Designing a minibinder against a BolA family protein

The target is a BolA family transcriptional regulator from Cohaesibacter gelatinilyticus, or possibly one domain of it. Its site combines a helical face, a loop and a strand that pairs with the fourth strand of an 82-residue minibinder.

Target sequence: MTVKHTIEKKLNHQLQPDFLEVIDESEKHHGHGGWREGGQTHFAVKIQAKAFTDLSRVQAHRLVHEIIAEELAGPVHALRLEIIKP

Starting binder: MVITLSKKEAKKVIKKYKKISSDDAKEVLEFLMKEIKKAEENDIDYVVDLNIKKGQITLYLIIDDPDNPRSFAVRVEKLENQ

Co-folded model of the target and the binder:
Amino acid sequence: MTVKHTIEKKLNHQLQPDFLEVIDESEKHHGHGGWREGGQTHFAVKIQAKAFTDLSRVQAHRLVHEIIAEELAGPVHALRLEIIKP
Amino acid sequence: MVITLSKKEAKKVIKKYKKISSDDAKEVLEFLMKEIKKAEENDIDYVVDLNIKKGQITLYLIIDDPDNPRSFAVRVEKLENQ
Repeated sequence: MTVKHTIEKKLNHQLQPDFLEVIDESEKHHGHGGWREGGQTHFAVKIQAKAFTDLSRVQAHRLVHEIIAEELAGPVHALRLEIIKP
Repeated sequence: MVITLSKKEAKKVIKKYKKISSDDAKEVLEFLMKEIKKAEENDIDYVVDLNIKKGQITLYLIIDDPDNPRSFAVRVEKLENQ
């Protein structure tokens, strides 16, 4: 299972989002020998879920970070995240 | 374990990790400093957290912009001395 797929699965399971986009942006860091075989180290996530409705913006971002904390401590080197409240 | 840094501490920590991180992480940390400067110039609040897990340290920048709420995470690897 790819890192992208793992992130998608966790976010879908925990948050049941109305919209989820997970993009592997690892090739964008190619240029100083930063290209890596296999990729999947830099991700962009955009997510909308009813679970965010009663949370502050900061709380919603922290929740997403917590859900994928293992990936962020392991294979993922960088993430950019946008949260859309319903 | 998650620790929230003051804005002064956050800038210090980012500058510290820029010096000792891989070129990949350094590039992201430079981007985060630019995002912080942009937020400050526009009177947009932000939060910086450190997450310490499995001997790894991840830095989170959360831009509390009501018109464009966004956040970034970067692993600032810390090698064990053991």

Every structure and binding effect described here is computed, not measured. Each step mutates the parent sequence, meaning the best design so far.

What happens with S71->L and E77->L, both in the binder's fourth strand? Predicted binding is far weaker, and no reliable bound arrangement emerges. Binder S71 normally hydrogen bonds to target H61 and H65 and pairs with the backbone of L81, while binder E77 makes no lasting contact. Replacing the small polar serine is the likelier cause.

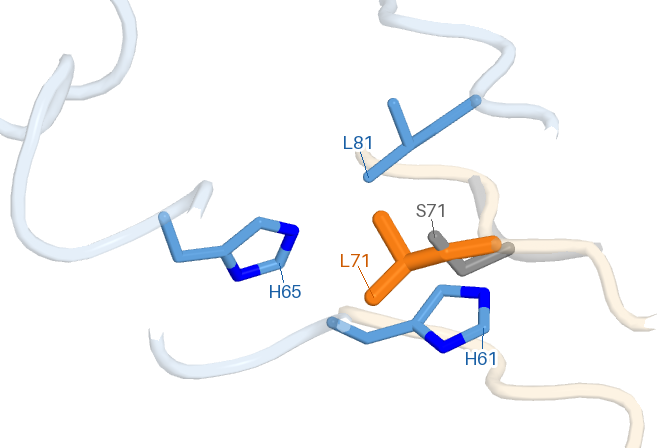
S71->L beside target H61, H65 and L81, with the old side chain gray, the new one orange and target residues blue. These views use one predicted model apiece and draw its polar contacts as dashes; the description keeps to bonds found in a majority of the models.

What if E77->L comes with F72->I instead? Predicted binding is essentially unchanged. Isoleucine only grazes target R80, against which phenylalanine rests, and binder position 77 stays uninvolved. Since E77->L is tolerated here, the previous loss points to S71->L.

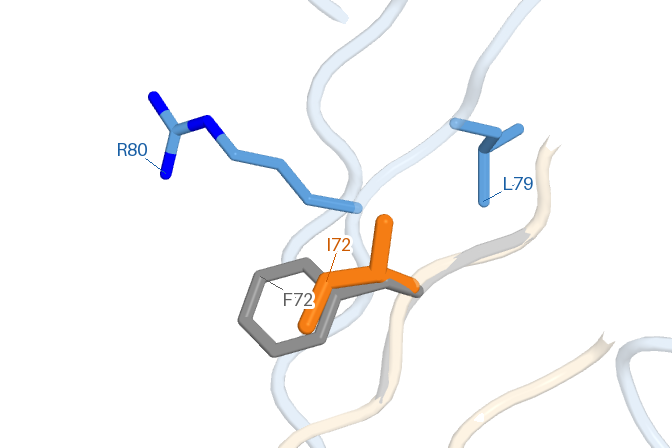
F72->I beside target L79 and R80.

How do N51->V in the second strand and P66->D in a loop fare? They are predicted to be neutral. Aspartate adds salt bridges to target R57 and K85, but valine loses a faint contact and binder T58 loses a hydrogen bond. Surface salt bridges often yield little because water competes for the charges.

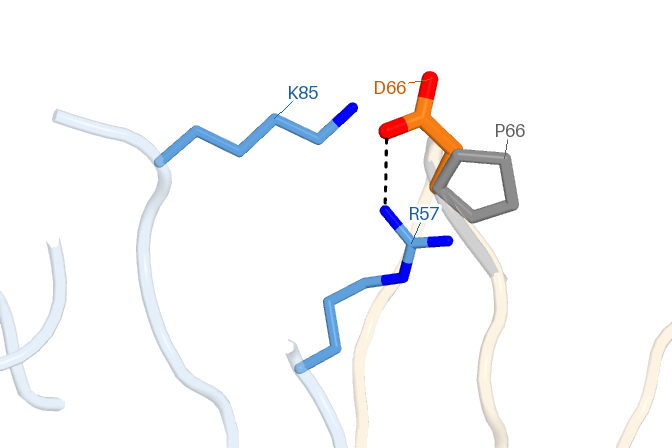
P66->D beside target R57 and K85.

What about S21->A in a loop with K53->L in the second strand? Predicted binding is improved, and both enter the parent sequence. Binder position 21 has no stable target contact either way. Leucine lies against target A69, E70 and A73, as lysine does, but may suit this alanine-rich patch better because it brings no charge to shield from water.

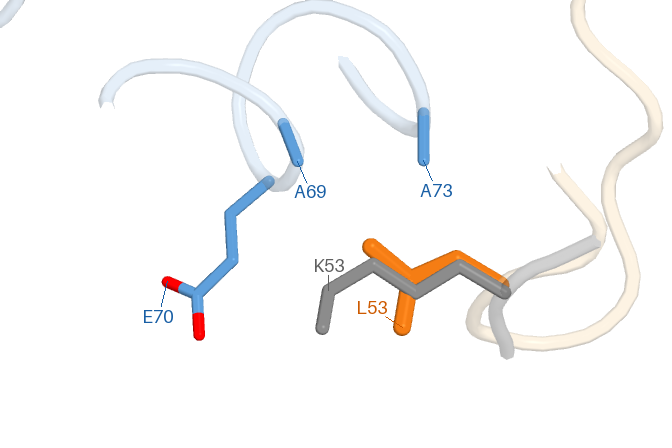
K53->L beside target A69, E70 and A73.

Do the loop mutations K54->M and D67->Q matter? Predicted binding is about the same. Methionine trades a salt bridge with target E70 for added packing against A73, perhaps an even exchange, and glutamine loses a marginal contact with target K85.

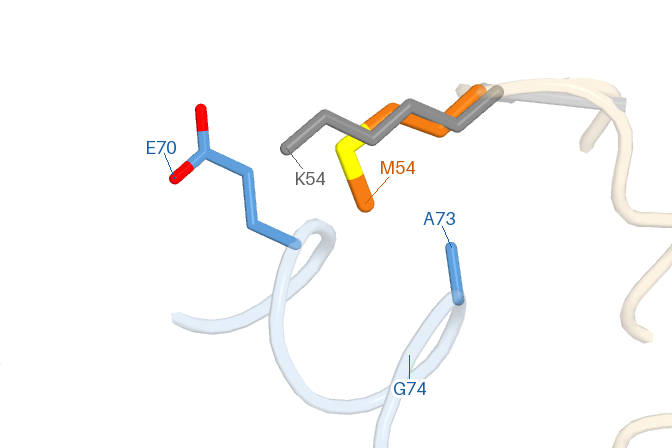
K54->M beside target E70, A73 and G74.

What comes of combining T58->I, Y60->M, P66->Y and R75->E? Predicted binding is reduced. In the third strand, isoleucine replaces a hydrogen bond to the target L72 backbone with packing, and methionine loses touch with L72. Tyrosine still meets target R57. Glutamate keeps the strand pairing but loses arginine's side-chain hydrogen bonds to target G74 and H77. Those lost bonds may contribute, though no mutation is isolated.

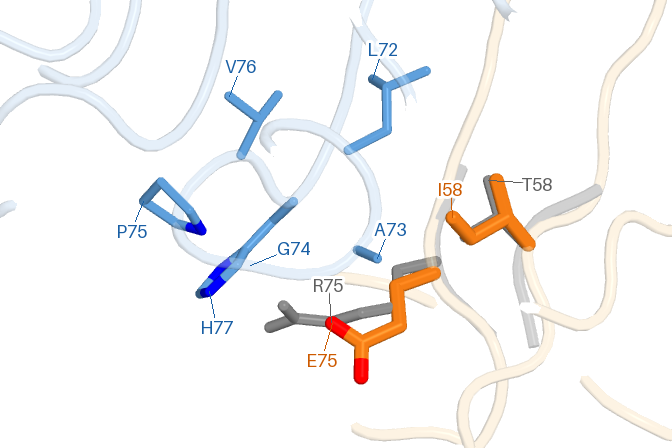
R75->E and T58->I beside target residues L72 through H77.

And V47->E, D67->F, P69->E and R70->Y together? This step is strongly disfavored by the calculation. Binder E69 gains a salt bridge to target R57, tyrosine reaches target R80, and phenylalanine finds no partner. In the second strand, however, glutamate largely gives up valine's packing against target V58. A charge beside that hydrophobic residue is plausibly costly, and binder L53 also loses packing.

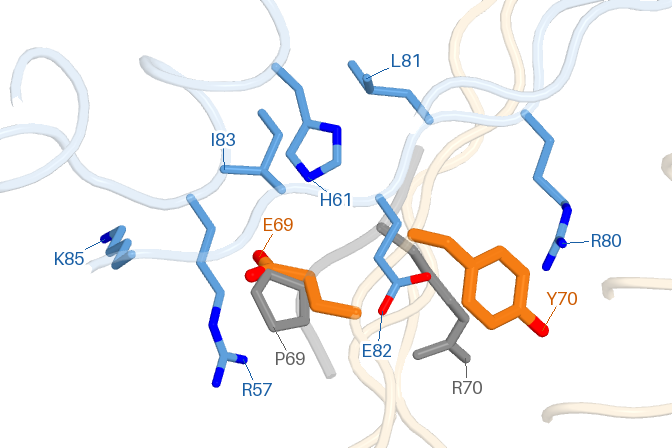
P69->E and R70->Y near target R57, H61 and R80.

Where do Y60->I and F72->Y lead? Predicted binding is stronger, and both are carried forward. Isoleucine keeps contact with target H65 while leaving L72, and the new tyrosine preserves a ring against target R80. Binder R75 gains a hydrogen bond to the target A73 backbone. These modest shifts do not clearly explain the gain.

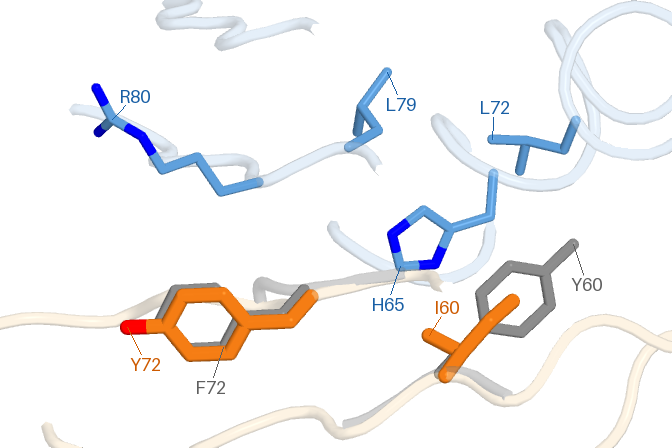
Y60->I and F72->Y beside target H65, L72, L79 and R80.

What follows from D24->M in the second helix with Y72->S? The pair is predicted to be deleterious. Methionine lies against target R36, H42 and H77 but loses aspartate's hydrogen bond to H42, while serine scarcely reaches target R80. Either loss could be responsible.

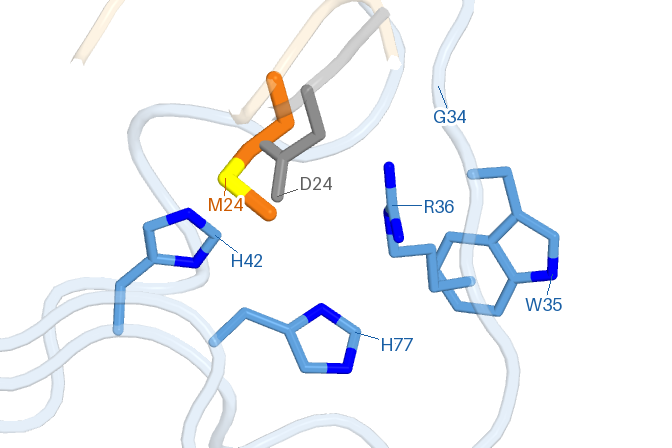
D24->M near target G34, R36, H42 and H77.

How does the binder take T4->E in the first strand with S71->Y? Predicted binding is greatly reduced. Glutamate turns a hydrogen bond with target R62 into a salt bridge. Tyrosine touches more of the target than serine but loses the hydrogen bond to H61, and binder D64 and A73 lose packing. As with leucine, bulk at position 71 seems to fit poorly.

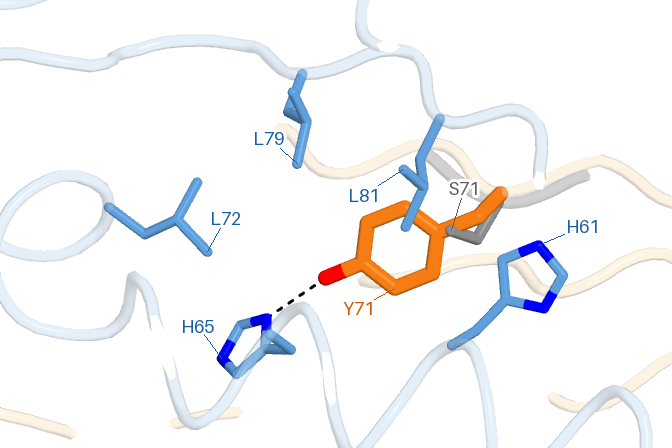
S71->Y beside target H61, H65, L72, L79 and L81.

What do L53->Y and R70->Q do? They weaken predicted binding. Tyrosine covers the same target A69, E70 and A73, and binder position 70 remains peripheral. The contacts offer no explanation, although leucine may fit the patch better than a ring.

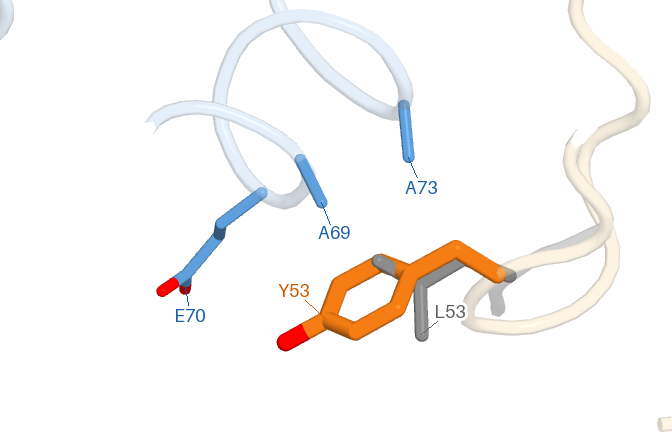
L53->Y beside target A69, E70 and A73.

What about L53->W with S71->P? Predicted binding is much weaker, and the complex cannot be modelled with confidence. Proline lacks both the hydroxyl that serves target H61 and H65 and the amide hydrogen used in strand pairing, here with target L81. Tryptophan's bulk may add to the cost.

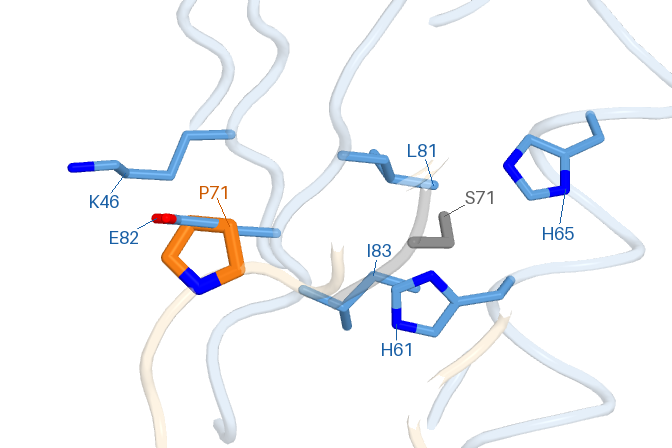
S71->P, overlaid on the earlier design's pose, near target H61, H65 and L81.

How do D64->S, P69->N, R70->F and V74->S add up? The calculation disfavors them. Asparagine gains hydrogen bonds to target H61 and I83, phenylalanine rests on target R80 and E82, and binder position 74 stays marginal. Yet binder D64's salt bridge to target R57 disappears, along with packing on target V58 from binder positions 47 and 64. These losses may outweigh the additions.

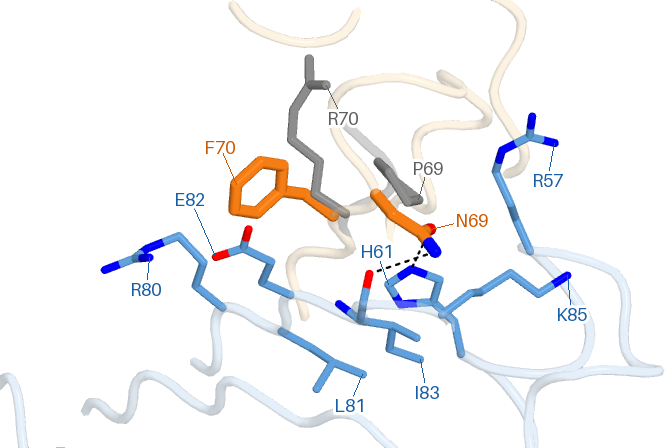
P69->N and R70->F near target H61, R80, E82 and I83.

What if P69->D accompanies V28->W in the second helix? The predicted effect is neutral. Tryptophan settles against target H42 and A78, and aspartate hydrogen bonds to target H61 and I83, while binder D64 loses packing on target R57. More contacts need not mean stronger predicted binding.

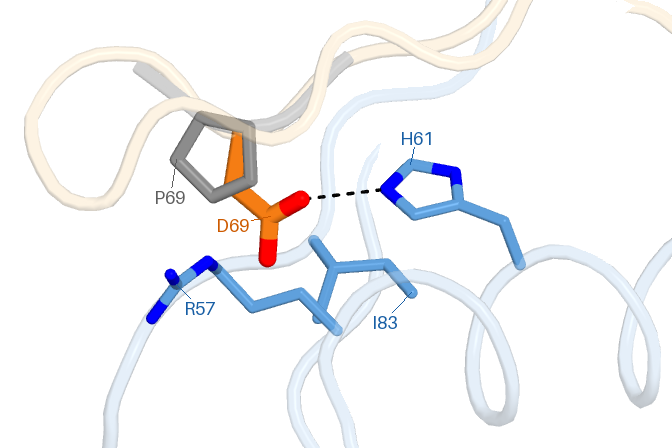
P69->D beside target R57, H61 and I83.

What is the effect of D23->K, V28->T, N51->R and Q56->A? Predicted binding is improved, and all four join the parent sequence. Arginine hydrogen bonds to the target H65 backbone and leans on A69, while alanine retains glutamine's contact with target A73. Binder positions 23 and 28 make little or no contact. Elsewhere, binder K78 gains a hydrogen bond as T58 and R75 each lose one. Arginine's reach may help, but the credit belongs to the group.

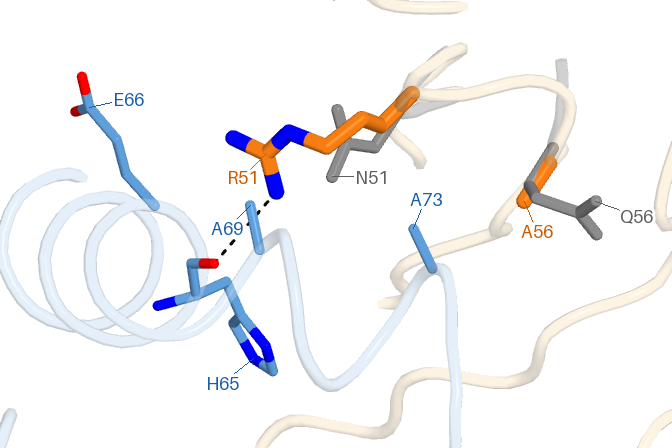
N51->R and Q56->A beside target H65, E66, A69 and A73.

Do E27->F in the second helix and R75->Q shift the balance? Predicted binding is effectively unchanged. Binder position 27 remains without a partner. Glutamine keeps the pairing with target H77 and hydrogen bonds to the target backbone at L72, G74 and V76. Unlike glutamate, its side chain donates hydrogen bonds, which may let it stand in for arginine.

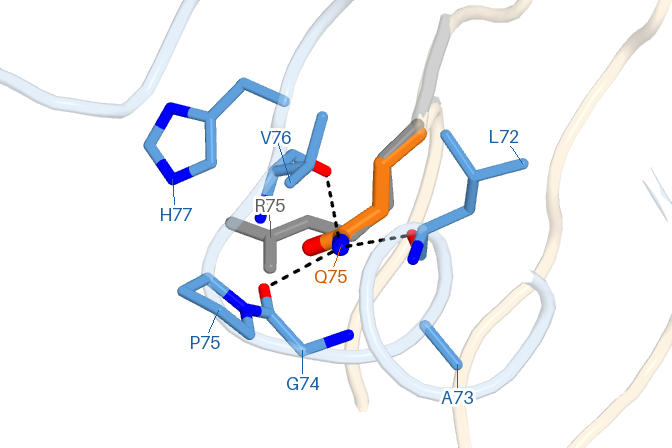
R75->Q beside target residues L72 through H77.

And E27->K with D49->Y in the second strand? This step is predicted to be neutral, so the parent sequence stays. Lysine just brushes target H32, and tyrosine replaces a salt bridge to target R62 with packing, apparently a comparable interaction.

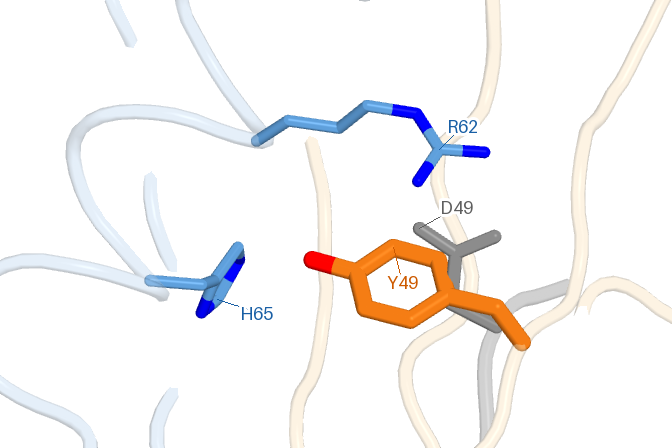
D49->Y beside target R62 and H65.

The best design carries S21->A, D23->K, V28->T, N51->R, K53->L, Q56->A, Y60->I and F72->Y. Its predicted binding is far stronger than that of the starting binder, and its interface is modelled with confidence.

Final binder: MVITLSKKEAKKVIKKYKKIASKDAKETLEFLMKEIKKAEENDIDYVVDLRILKGAITLILIIDDPDNPRSYAVRVEKLENQ

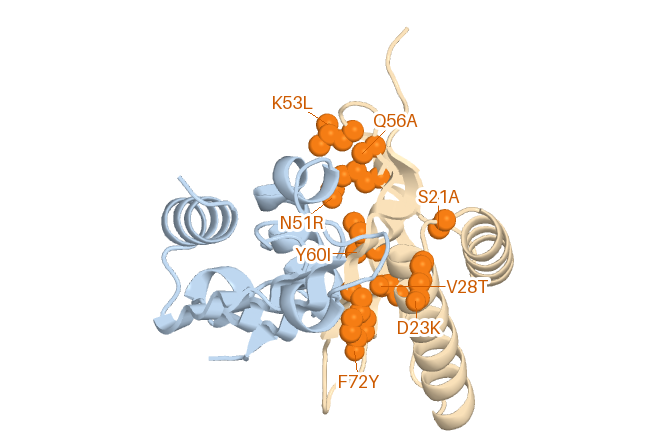
The final complex, with the target pale blue, the binder pale orange and side chains that differ from the start as orange spheres.

What, then, does this target want? The predictions favor a binder strand whose positions 71, 73 and 75 pair with target L81, L79 and H77. On the binder, that means a small polar serine at 71, a hydrogen bond donor at 75 and a sizeable side chain such as tyrosine at 72. Along the target's helical face, they favor binder V47 and D64 near target V58 and R57, and aliphatic side chains at binder positions 53 and 60. The best design also has binder R51 reaching target H65 and binder D24 bonding to target H42.

Because mutations come in groups, these preferences remain inferences. The calculation disfavors designs with bulk or proline at binder position 71, a ring at 53, or glutamate at 47 or 75, as well as those that gain peripheral contacts while loosening their hold on target V58.